Q: What is the target, and where does the binder sit?

A: It is a YCII-related domain-containing protein from Sphingomonadales. The binder, a nanobody, sits where a helical surface meets a strand. All structures and outcomes here are computed, and none has been tested experimentally.

Q: Here is the target: MTQKLFAIVAHDNPGGSAARKQYRDGHLDHFRQIASSIAVAGPLIDGNGDSAGSLIIVKADSARAALQLLDGDPFVSKGVWSEFDVKAFKAASGEWV

And here is the starting nanobody: QVQLQESGGGLVQAGGSLRLSCAASGGISKIKIIAWFRQAPGKAREFAAGIFTSVDETDYEDSVKGRFTISRDNAKNTMYLQMNSLKPEDTAVYYCAAGGIRRGPSTLDPNSFAYWGKGTQVTVSS

Predicted complex (target, then binder):
């Protein structure tokens, strides 16, 4: 029925919107590399319409493996994202696009 | 603001067991990972075992896998490390550490943890 899914919330550091623009191409390159593991991903928008973080739902065997998928993303190495939350996720309902 | 207090260390013969406790207080909601690190004489502090608190997923350093078991009692905000089949090379100061989930060099790097206990000595005699 379903492979294990993990919902990762990546939280932006202050100034993350400018840093996102600077490192966007490298970030998209990394997401292409891991595309087969991604169920859905995208920026989380604050009350001003600015990016404040990312929601990243991935297929993985564990929370550690899910977080490891993000290693190599310039948003990690260049400090766009500061901290993460991770939860096990079950896809129950909805349409993704 | 998170405070961590270890207990349960001591002297034990090789092959014996000890159970360490780490009581957490203060900003408990900030704890997304909680772990035991250990530091043998003359060595760097290294990860031994940890828990991702939101999923209760455990992780172990290879040399302790199968011998050590990490667990939590959420009602008491206390983490435990059950150490069985102890060896002289397990002799170290054991530290409780906690923090948010960070990426960078590694989530298992001591520098990724914001809060530390004072440590408890474990000595395993041959």
């Amino acid at each position: 029925m379903t492979q294990k899914l993990f919902a990762i919330v990546a939280h932006d550091n202050p100034g993350g919107s400018a840093a996102r623009k600077q490192y966007r191409d490298g970030h998209l390159d990394h997401f292409r590399q891991i595309a087969s593991s991604i169920a859905v991903a995208g920026p989380l928008i604050d009350g001003n319409g600015d990016s404040a973080g990312s929601l990243i739902i991935v297929k993985a065997d564990s929370a550690r493996a899910a977080l490891q998928l993000l290693d190599g993303d310039p948003f990690v190495s260049k400090g766009v994202w500061s901290e993460f939350d991770v939860k096990a996720f079950k896809a129950a309902s909805g349409e993704w696009v | 603001q998170v405070q961590l207090q270890e207990s349960g260390g001591g002297l034990v013969q090789a092959g014996g067991s000890l159970r360490l406790s780490c009581a957490a207080s203060g900003g408990i909601s900030k704890i997304k990972i909680i772990a035991w690190f250990r530091q043998a004489p003359g060595k760097a502090r290294e990860f031994a075992a940890g828990i991702f608190t939101s999923v209760d997923e455990t992780d172990y350093e290879d040399s302790v896998k199968g011998r050590f078991t990490i667990s939590r009692d959420n009602a008491k905000n206390t983490m435990y490390l059950q150490m069985n089949s102890l060896k002289p090379e397990d002799t170290a100061v054991y530290y409780c550490a906690a923090g948010g989930i960070r990426r960078g060099p590694s989530t298992l790097d001591p520098n990724s943890f914001a809060y530390w206990g004072k440590g408890t000595q474990v000595t395993v005699s041959s």

What holds them together?

A: Numbering runs sequentially along each chain, with no antibody scheme. In the binder's CDR2, Phe52 rests on target Arg64 and Leu67. In CDR3, Ile101 touches target Leu67 and pairs backbones with Phe84, while Arg103 forms a salt bridge with target Asp71. In CDR1, Lys32 pairs with target Asp85.

Q: How would the binder mutations Glu57Leu, Asp59Glu, Arg102Asn and Gly104Val change the interaction?

A: They are predicted to weaken it greatly, leaving no reliable pose. In the parent sequence, Glu57 hydrogen-bonds to the backbone of target Ala63 and Arg64. Leucine's side chain cannot, which may contribute.

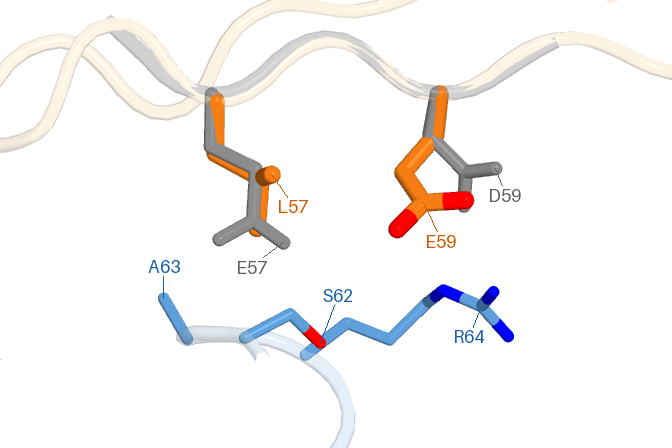
Glu57Leu and Asp59Glu overlaid on the parent pose near target Ser62, Ala63 and Arg64, with old side chains gray, new ones orange and target residues blue. In every panel, a dashed line is a polar contact in that particular model; some don't hold up in repeat predictions, and the text doesn't count them.

Q: Do Glu57Gln and Asp59Glu sacrifice binding strength?

A: Yes, predicted strength drops. Glu59 preserves the salt bridge to target Arg64, but Gln57 loses the bond to that residue's backbone. A charged carboxylate may suit these backbone groups better than a neutral amide.

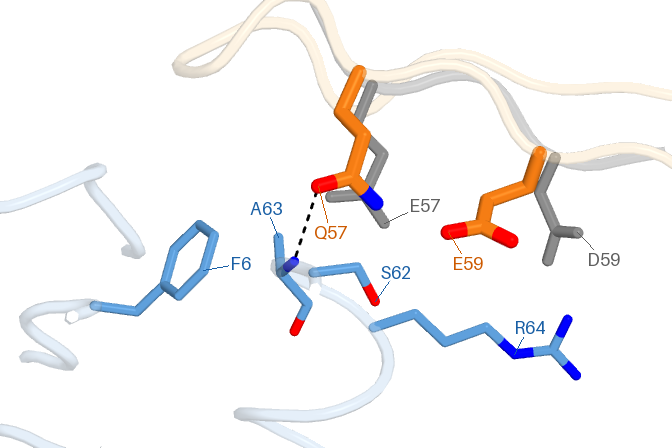
Glu57Gln and Asp59Glu beside target Ser62, Ala63 and Arg64.

Q: Were the binder to carry Ser54Asp and Gly104Trp, how would it fare?

A: Likely on par with the parent sequence, which stays. Asp54 trades a hydrogen bond to target Val86's backbone for a salt bridge with Lys87, but lies near the like-charged Asp85. Trp104 covers target Val76 and Ser77, where glycine scarcely reached. Gains and costs may cancel.

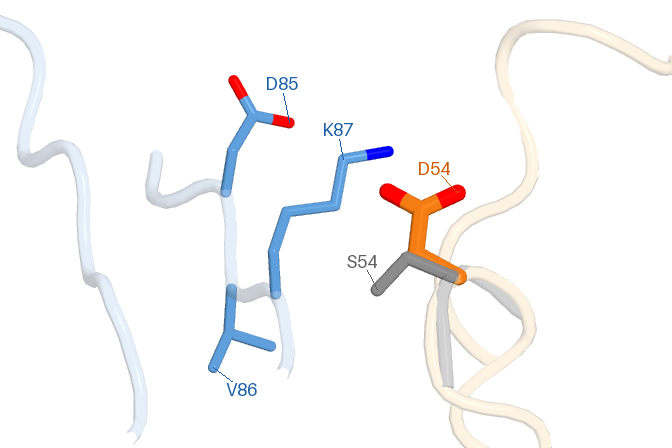
Ser54Asp with target Asp85, Val86 and Lys87.

Q: Could you help me understand how Gly104Trp, Ser106Gly and Pro110Leu affect recognition?

A: Predicted recognition is essentially unchanged, so none is kept. Trp104 lies against target Asp71, Val76 and Ser77. Gly106 makes backbone hydrogen bonds to target Arg64 and Asp71, where serine had no lasting contact, and position 110 stays off the interface. Added contacts need not bring a gain.

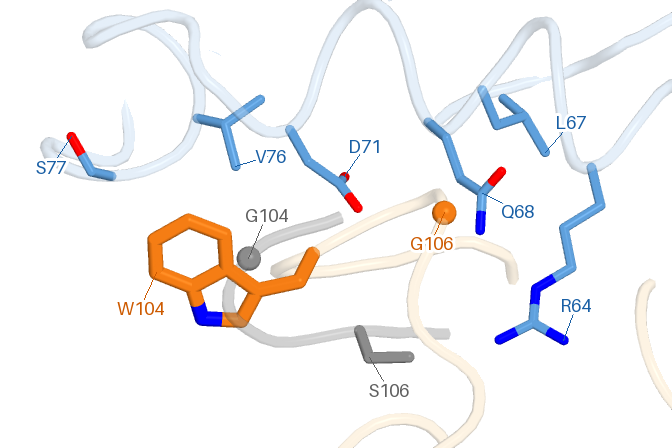
Ser106Gly and Gly104Trp near target Arg64, Asp71 and Val76, with the old binder overlaid on the new pose.

Q: Is the candidate with Asp59Thr, Gly100Arg, Ser106Gly and Pro110Leu an improvement?

A: Yes, a predicted improvement, and it becomes the parent sequence. Arg100 forms a salt bridge with target Glu83, which glycine only grazed. Thr59 replaces the salt bridge to target Arg64 with a hydrogen bond, and Gly106 again bonds to Arg64 and Asp71. Gly106 and Leu110 also appeared in the previous, neutral candidate, which suggests that Arg100 or Thr59 contributes.

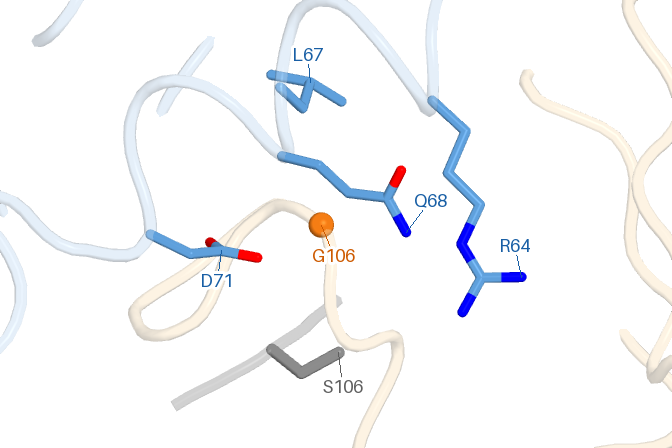
Ser106Gly near target Arg64 and Asp71, with the old binder overlaid on the new pose.

Q: How would Ser54Asp and Gly104Trp change the interaction on this parent sequence?

A: They are predicted to strengthen it greatly, and both are carried forward. As before, Asp54 pairs with target Lys87 and Trp104 covers Val76 and Ser77. Elsewhere, binder Thr107 gains a backbone bond to target Arg64, while Glu57 loses its own and touches Phe6. This pair was neutral earlier, so its value apparently depends on the surrounding residues.

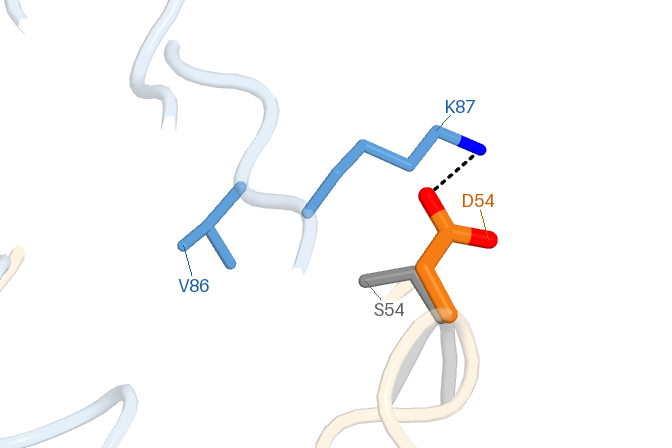
Ser54Asp with target Val86 and Lys87.

Q: Do Phe52Tyr, Glu57Ile, Ile101Lys and Trp104Lys sacrifice binding strength?

A: Yes, heavily in the prediction, and no dependable pose emerges. Lys101 would put a charge where isoleucine meets the hydrophobic target residues Leu67 and Phe84, and Ile57 cannot keep the side-chain bond to Ala63. Either could be costly.

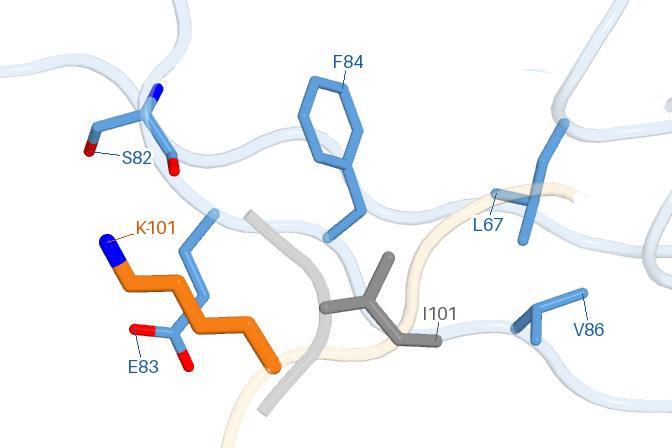
Ile101Lys overlaid on the parent pose near target Leu67 and Phe84.

Q: With Lys32Arg, Arg103Gly, Trp104Thr and Asp109Thr, how would the binder fare?

A: Likely far worse, with no trustworthy pose. Lys32 and Asp109 have little or no target contact in the parent sequence, whereas Arg103 and Trp104 both lie on target Val76. This replacement pair may cover it poorly, though no mutation is isolated.

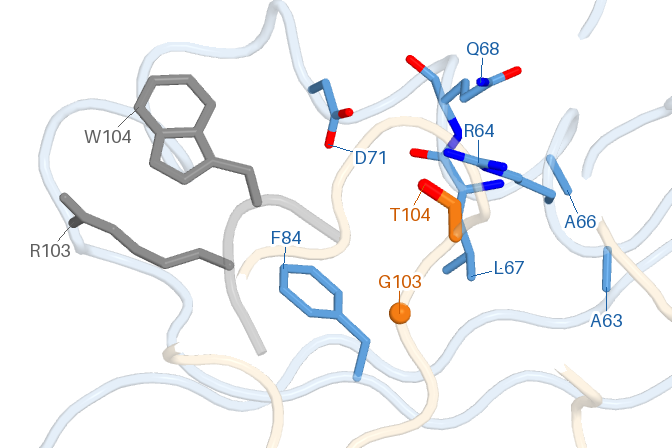
Arg103Gly and Trp104Thr overlaid on the parent pose, with target Leu67, Asp71 and Phe84.

Q: What do Glu57Leu, Pro105Gly, Gly106Asn and Leu108Val do to recognition?

A: Predicted recognition suffers badly, and the pose becomes uncertain. Pro105 had nestled against target Leu67, Val76 and Phe84. Glycine removes that ring and probably loosens the loop, while Leu57 again removes a hydrogen-bonding side chain.

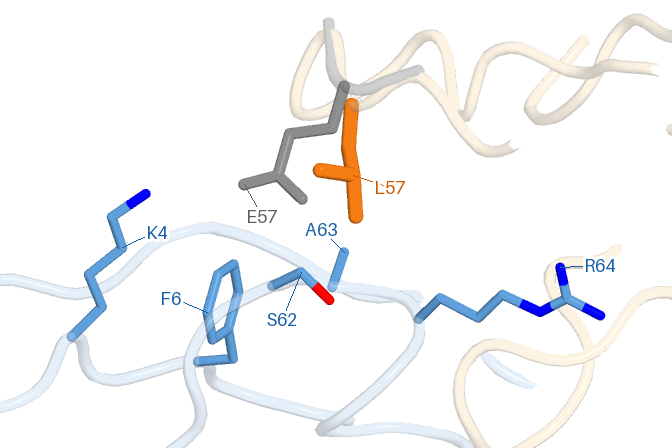
Glu57Leu overlaid on the parent pose near target Phe6, Ala63 and Arg64.

Q: Is the Gly106His, Thr107Asn candidate an improvement?

A: No, it is predicted to be a large step backward. Both original residues hydrogen-bond through their backbones to target Arg64 and Asp71, and Thr107's side chain also bonds to Asp71. His106 has no stable contact and Asn107 merely brushes Leu67. This close approach seems to need compact residues.

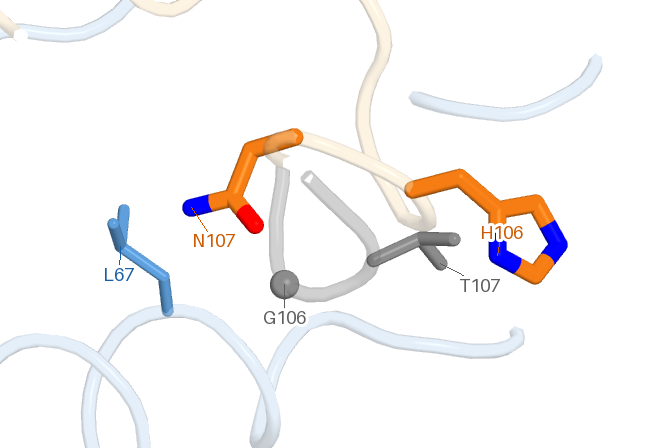
Gly106His and Thr107Asn near target Leu67, with the old binder overlaid on the new pose.

Q: How would Gly106Arg and Leu108Val change the interaction?

A: They are expected to weaken it sharply, with no credible pose. Arg106 would bring bulk and positive charge to where glycine's backbone meets target Arg64. The shorter Val108 may also lose leucine's contact with that arginine.

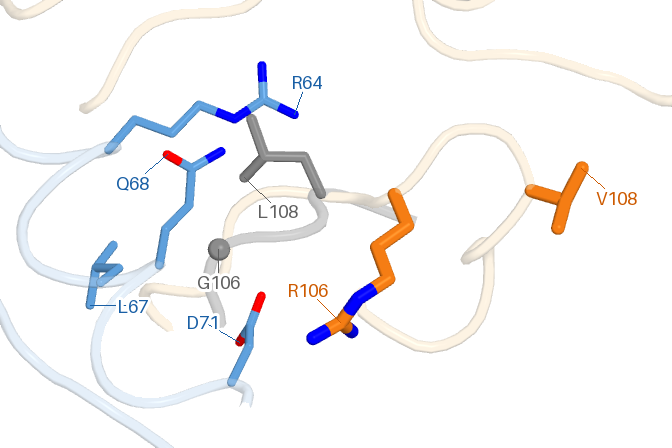
Gly106Arg and Leu108Val overlaid on the parent pose near target Arg64 and Asp71.

Q: Do Glu57Tyr, Arg103Gln, Gly106Tyr and Thr107Glu sacrifice binding strength?

A: Yes, the predicted loss is large and the placement unreliable. Tyr106 may crowd the backbone bonds, and Glu107 would set a negative charge beside target Asp71, threonine's former partner.

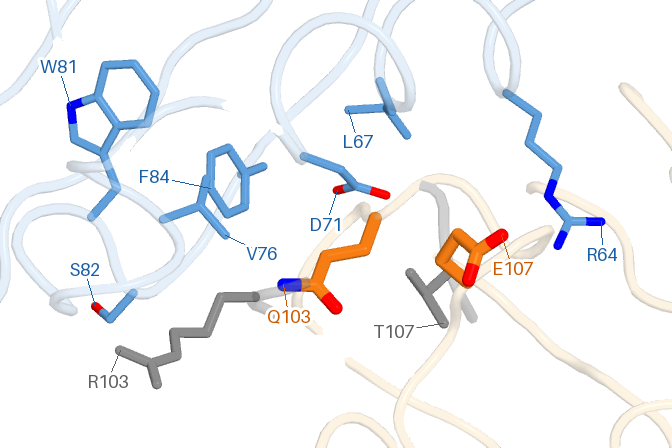
Arg103Gln and Thr107Glu overlaid on the parent pose near target Arg64, Asp71 and Val76.

Q: Were the binder to carry Phe52Met, Asp54Glu, Val55Ile and Arg102His, how would it fare?

A: Likely far worse, without a settled pose. Met52 removes the ring lying on target Ala63, Arg64 and Leu67, and the mostly neutral His102 would probably forfeit a salt bridge with Glu83. The lengthened side chains at 54 and 55 may also fit poorly around target Lys87.

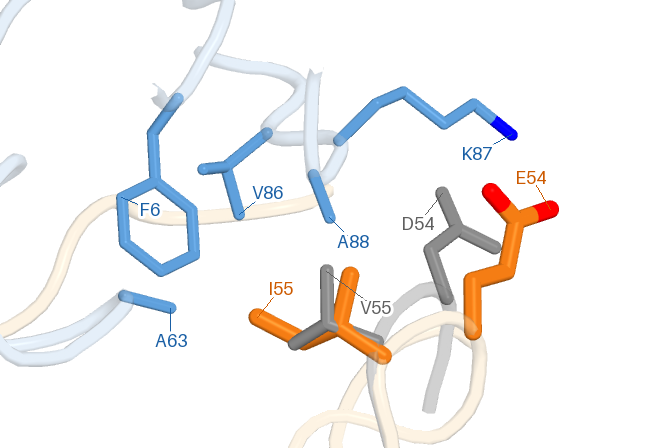
Asp54Glu and Val55Ile overlaid on the parent pose near target Lys87 and Ala88.

Q: Could you explain the effect of Lys32His, Thr107Pro and Leu108Arg on recognition?

A: Predicted recognition suffers severely, and no convincing pose remains. Pro107 lacks threonine's backbone NH and hydroxyl, both potential partners for target Asp71. Arg108 would replace leucine's contact with target Arg64 by a like charge. Both are plausible causes.

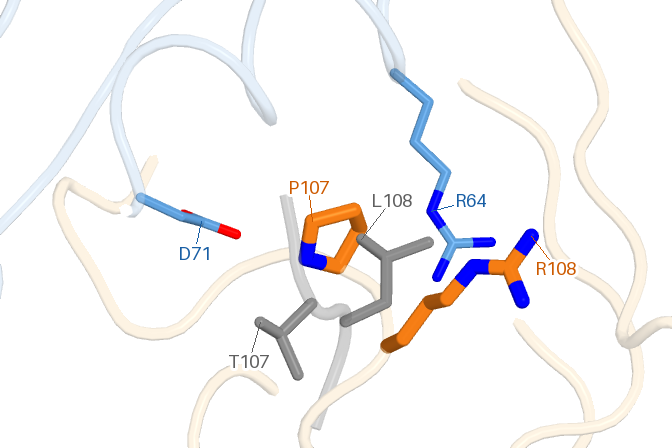
Thr107Pro and Leu108Arg overlaid on the parent pose beside target Arg64 and Asp71.

Q: Is the candidate with Arg100Lys, Arg103Leu and Pro105Met an improvement?

A: No, it is a predicted step backward. Lys100 keeps the salt bridge with target Glu83, and Leu103 swaps a bond to Val76's backbone for hydrophobic contact with Leu70, Val76 and Phe84. But Met105 loses proline's contacts and Gly106 lets go of target Arg64, suggesting that proline helps shape the loop.

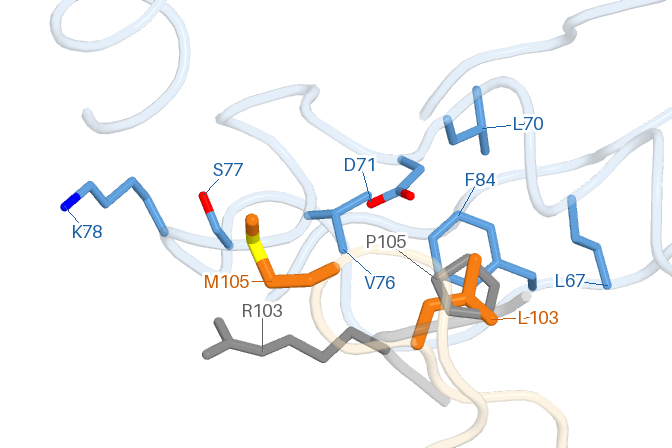
Arg103Leu and Pro105Met with target Leu67, Leu70, Val76 and Phe84.

Q: How would Phe52Arg, Glu57Trp, Arg100Asn and Arg102Lys change the interaction?

A: They are predicted to weaken it greatly, leaving the pose unresolved. Arg52 would put positive charge where phenylalanine meets target Arg64 and Leu67. Trp57 discards the carboxylate that bonds to Ala63, and Asn100 cannot form a salt bridge with Glu83. Their separate effects are unknown.

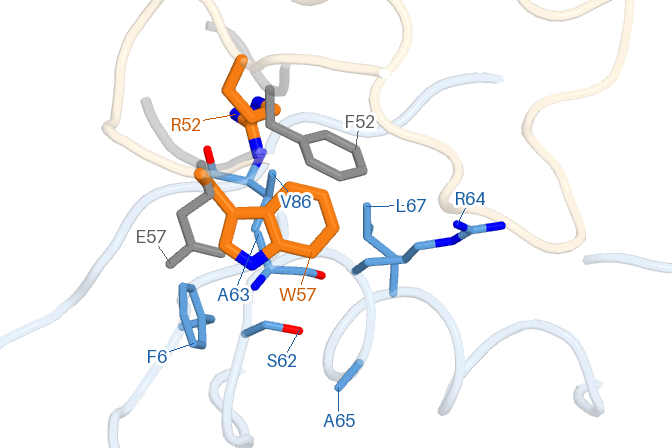
Glu57Trp and Phe52Arg overlaid on the parent pose near target Ala63, Arg64 and Leu67.

Q: Do Arg100His and Pro105Ser sacrifice binding strength?

A: Yes, predicted strength falls steeply. His100 still touches target Glu83 but loses the salt bridge. Ser105 gives up proline's contacts with target Leu67, Val76 and Phe84, and only skims Asp71. Losing charge pairing and hydrophobic contact together may explain the size of the drop.

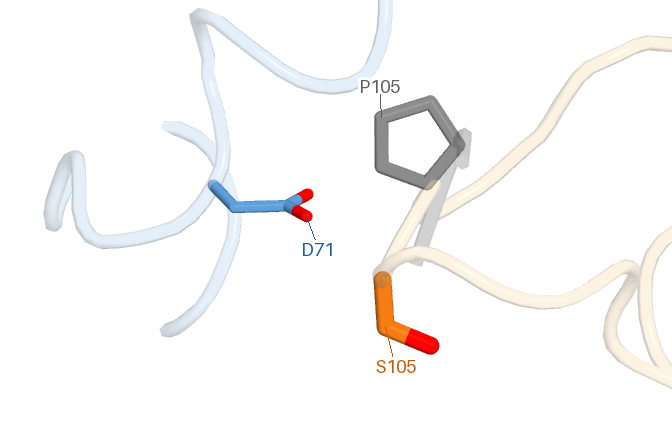
Pro105Ser near target Asp71, with the old binder overlaid on the new pose.

Q: Were the binder to carry Thr53Val, Arg103Gly and Trp104Pro, how would it fare?

A: Likely better than the parent sequence, and all three are kept. Position 53 has no steady target contact before or after. Gly103 sheds arginine's bond to target Val76, while Pro104 sits on Asp71 and Val76, and Pro105 gains contact with Asp71. Gly103 also appeared in a much poorer candidate alongside Thr104, so context seems to matter. Adjacent prolines may stiffen the loop favorably, though the contacts alone do not explain the gain.

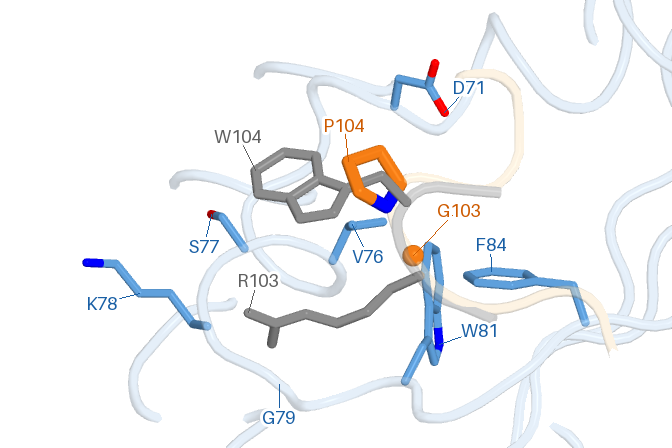
Arg103Gly and Trp104Pro with target Asp71, Val76 and Phe84.

Q: Which design is best overall?

A: That last candidate, which has a confidently modelled interface and is predicted to bind far better than the start: QVQLQESGGGLVQAGGSLRLSCAASGGISKIKIIAWFRQAPGKAREFAAGIFVDVDETTYEDSVKGRFTISRDNAKNTMYLQMNSLKPEDTAVYYCAAGRIRGPPGTLDLNSFAYWGKGTQVTVSS

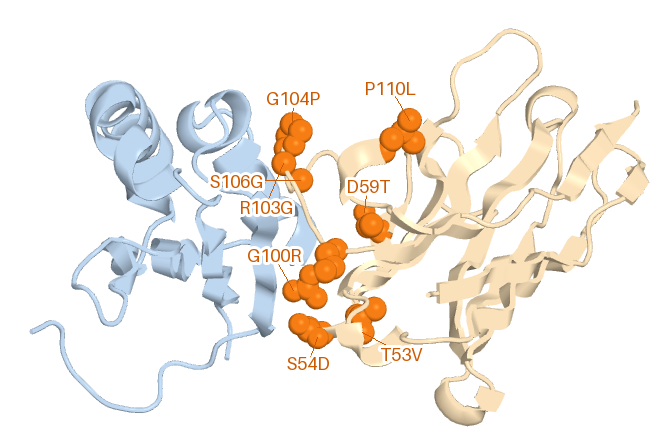
The final complex, with the target pale blue, the binder pale orange and side chains that differ from the start as orange spheres.

Q: What does this target want from a binder?

A: The predictions favor a close-fitting CDR3, although mutations came in groups, so individual roles are inferred. Hydrophobic Ile101 and Pro105 cover target Leu67 and Phe84, and Pro104 joins Pro105 on Val76, with no large side chain needed at 103. Compact Gly106 and hydroxyl-bearing Thr107 hydrogen-bond to target Arg64 and Asp71, with Leu108 resting on Arg64. Positive Arg100 and Arg102 pair with target Glu83.

In CDR2, they favor aromatic Phe52 against the helix, acidic Glu57 at target Ala63's backbone, and Asp54 and Val55 at Lys87. Thr59 and framework Glu61 supply further polar partners for target Arg64.

They argue against bulk at binder position 106, replacing Glu57, Pro105 or Thr107, losing the positive charges facing target Glu83, and placing charge on the hydrophobic patch or positive residues beside target Arg64.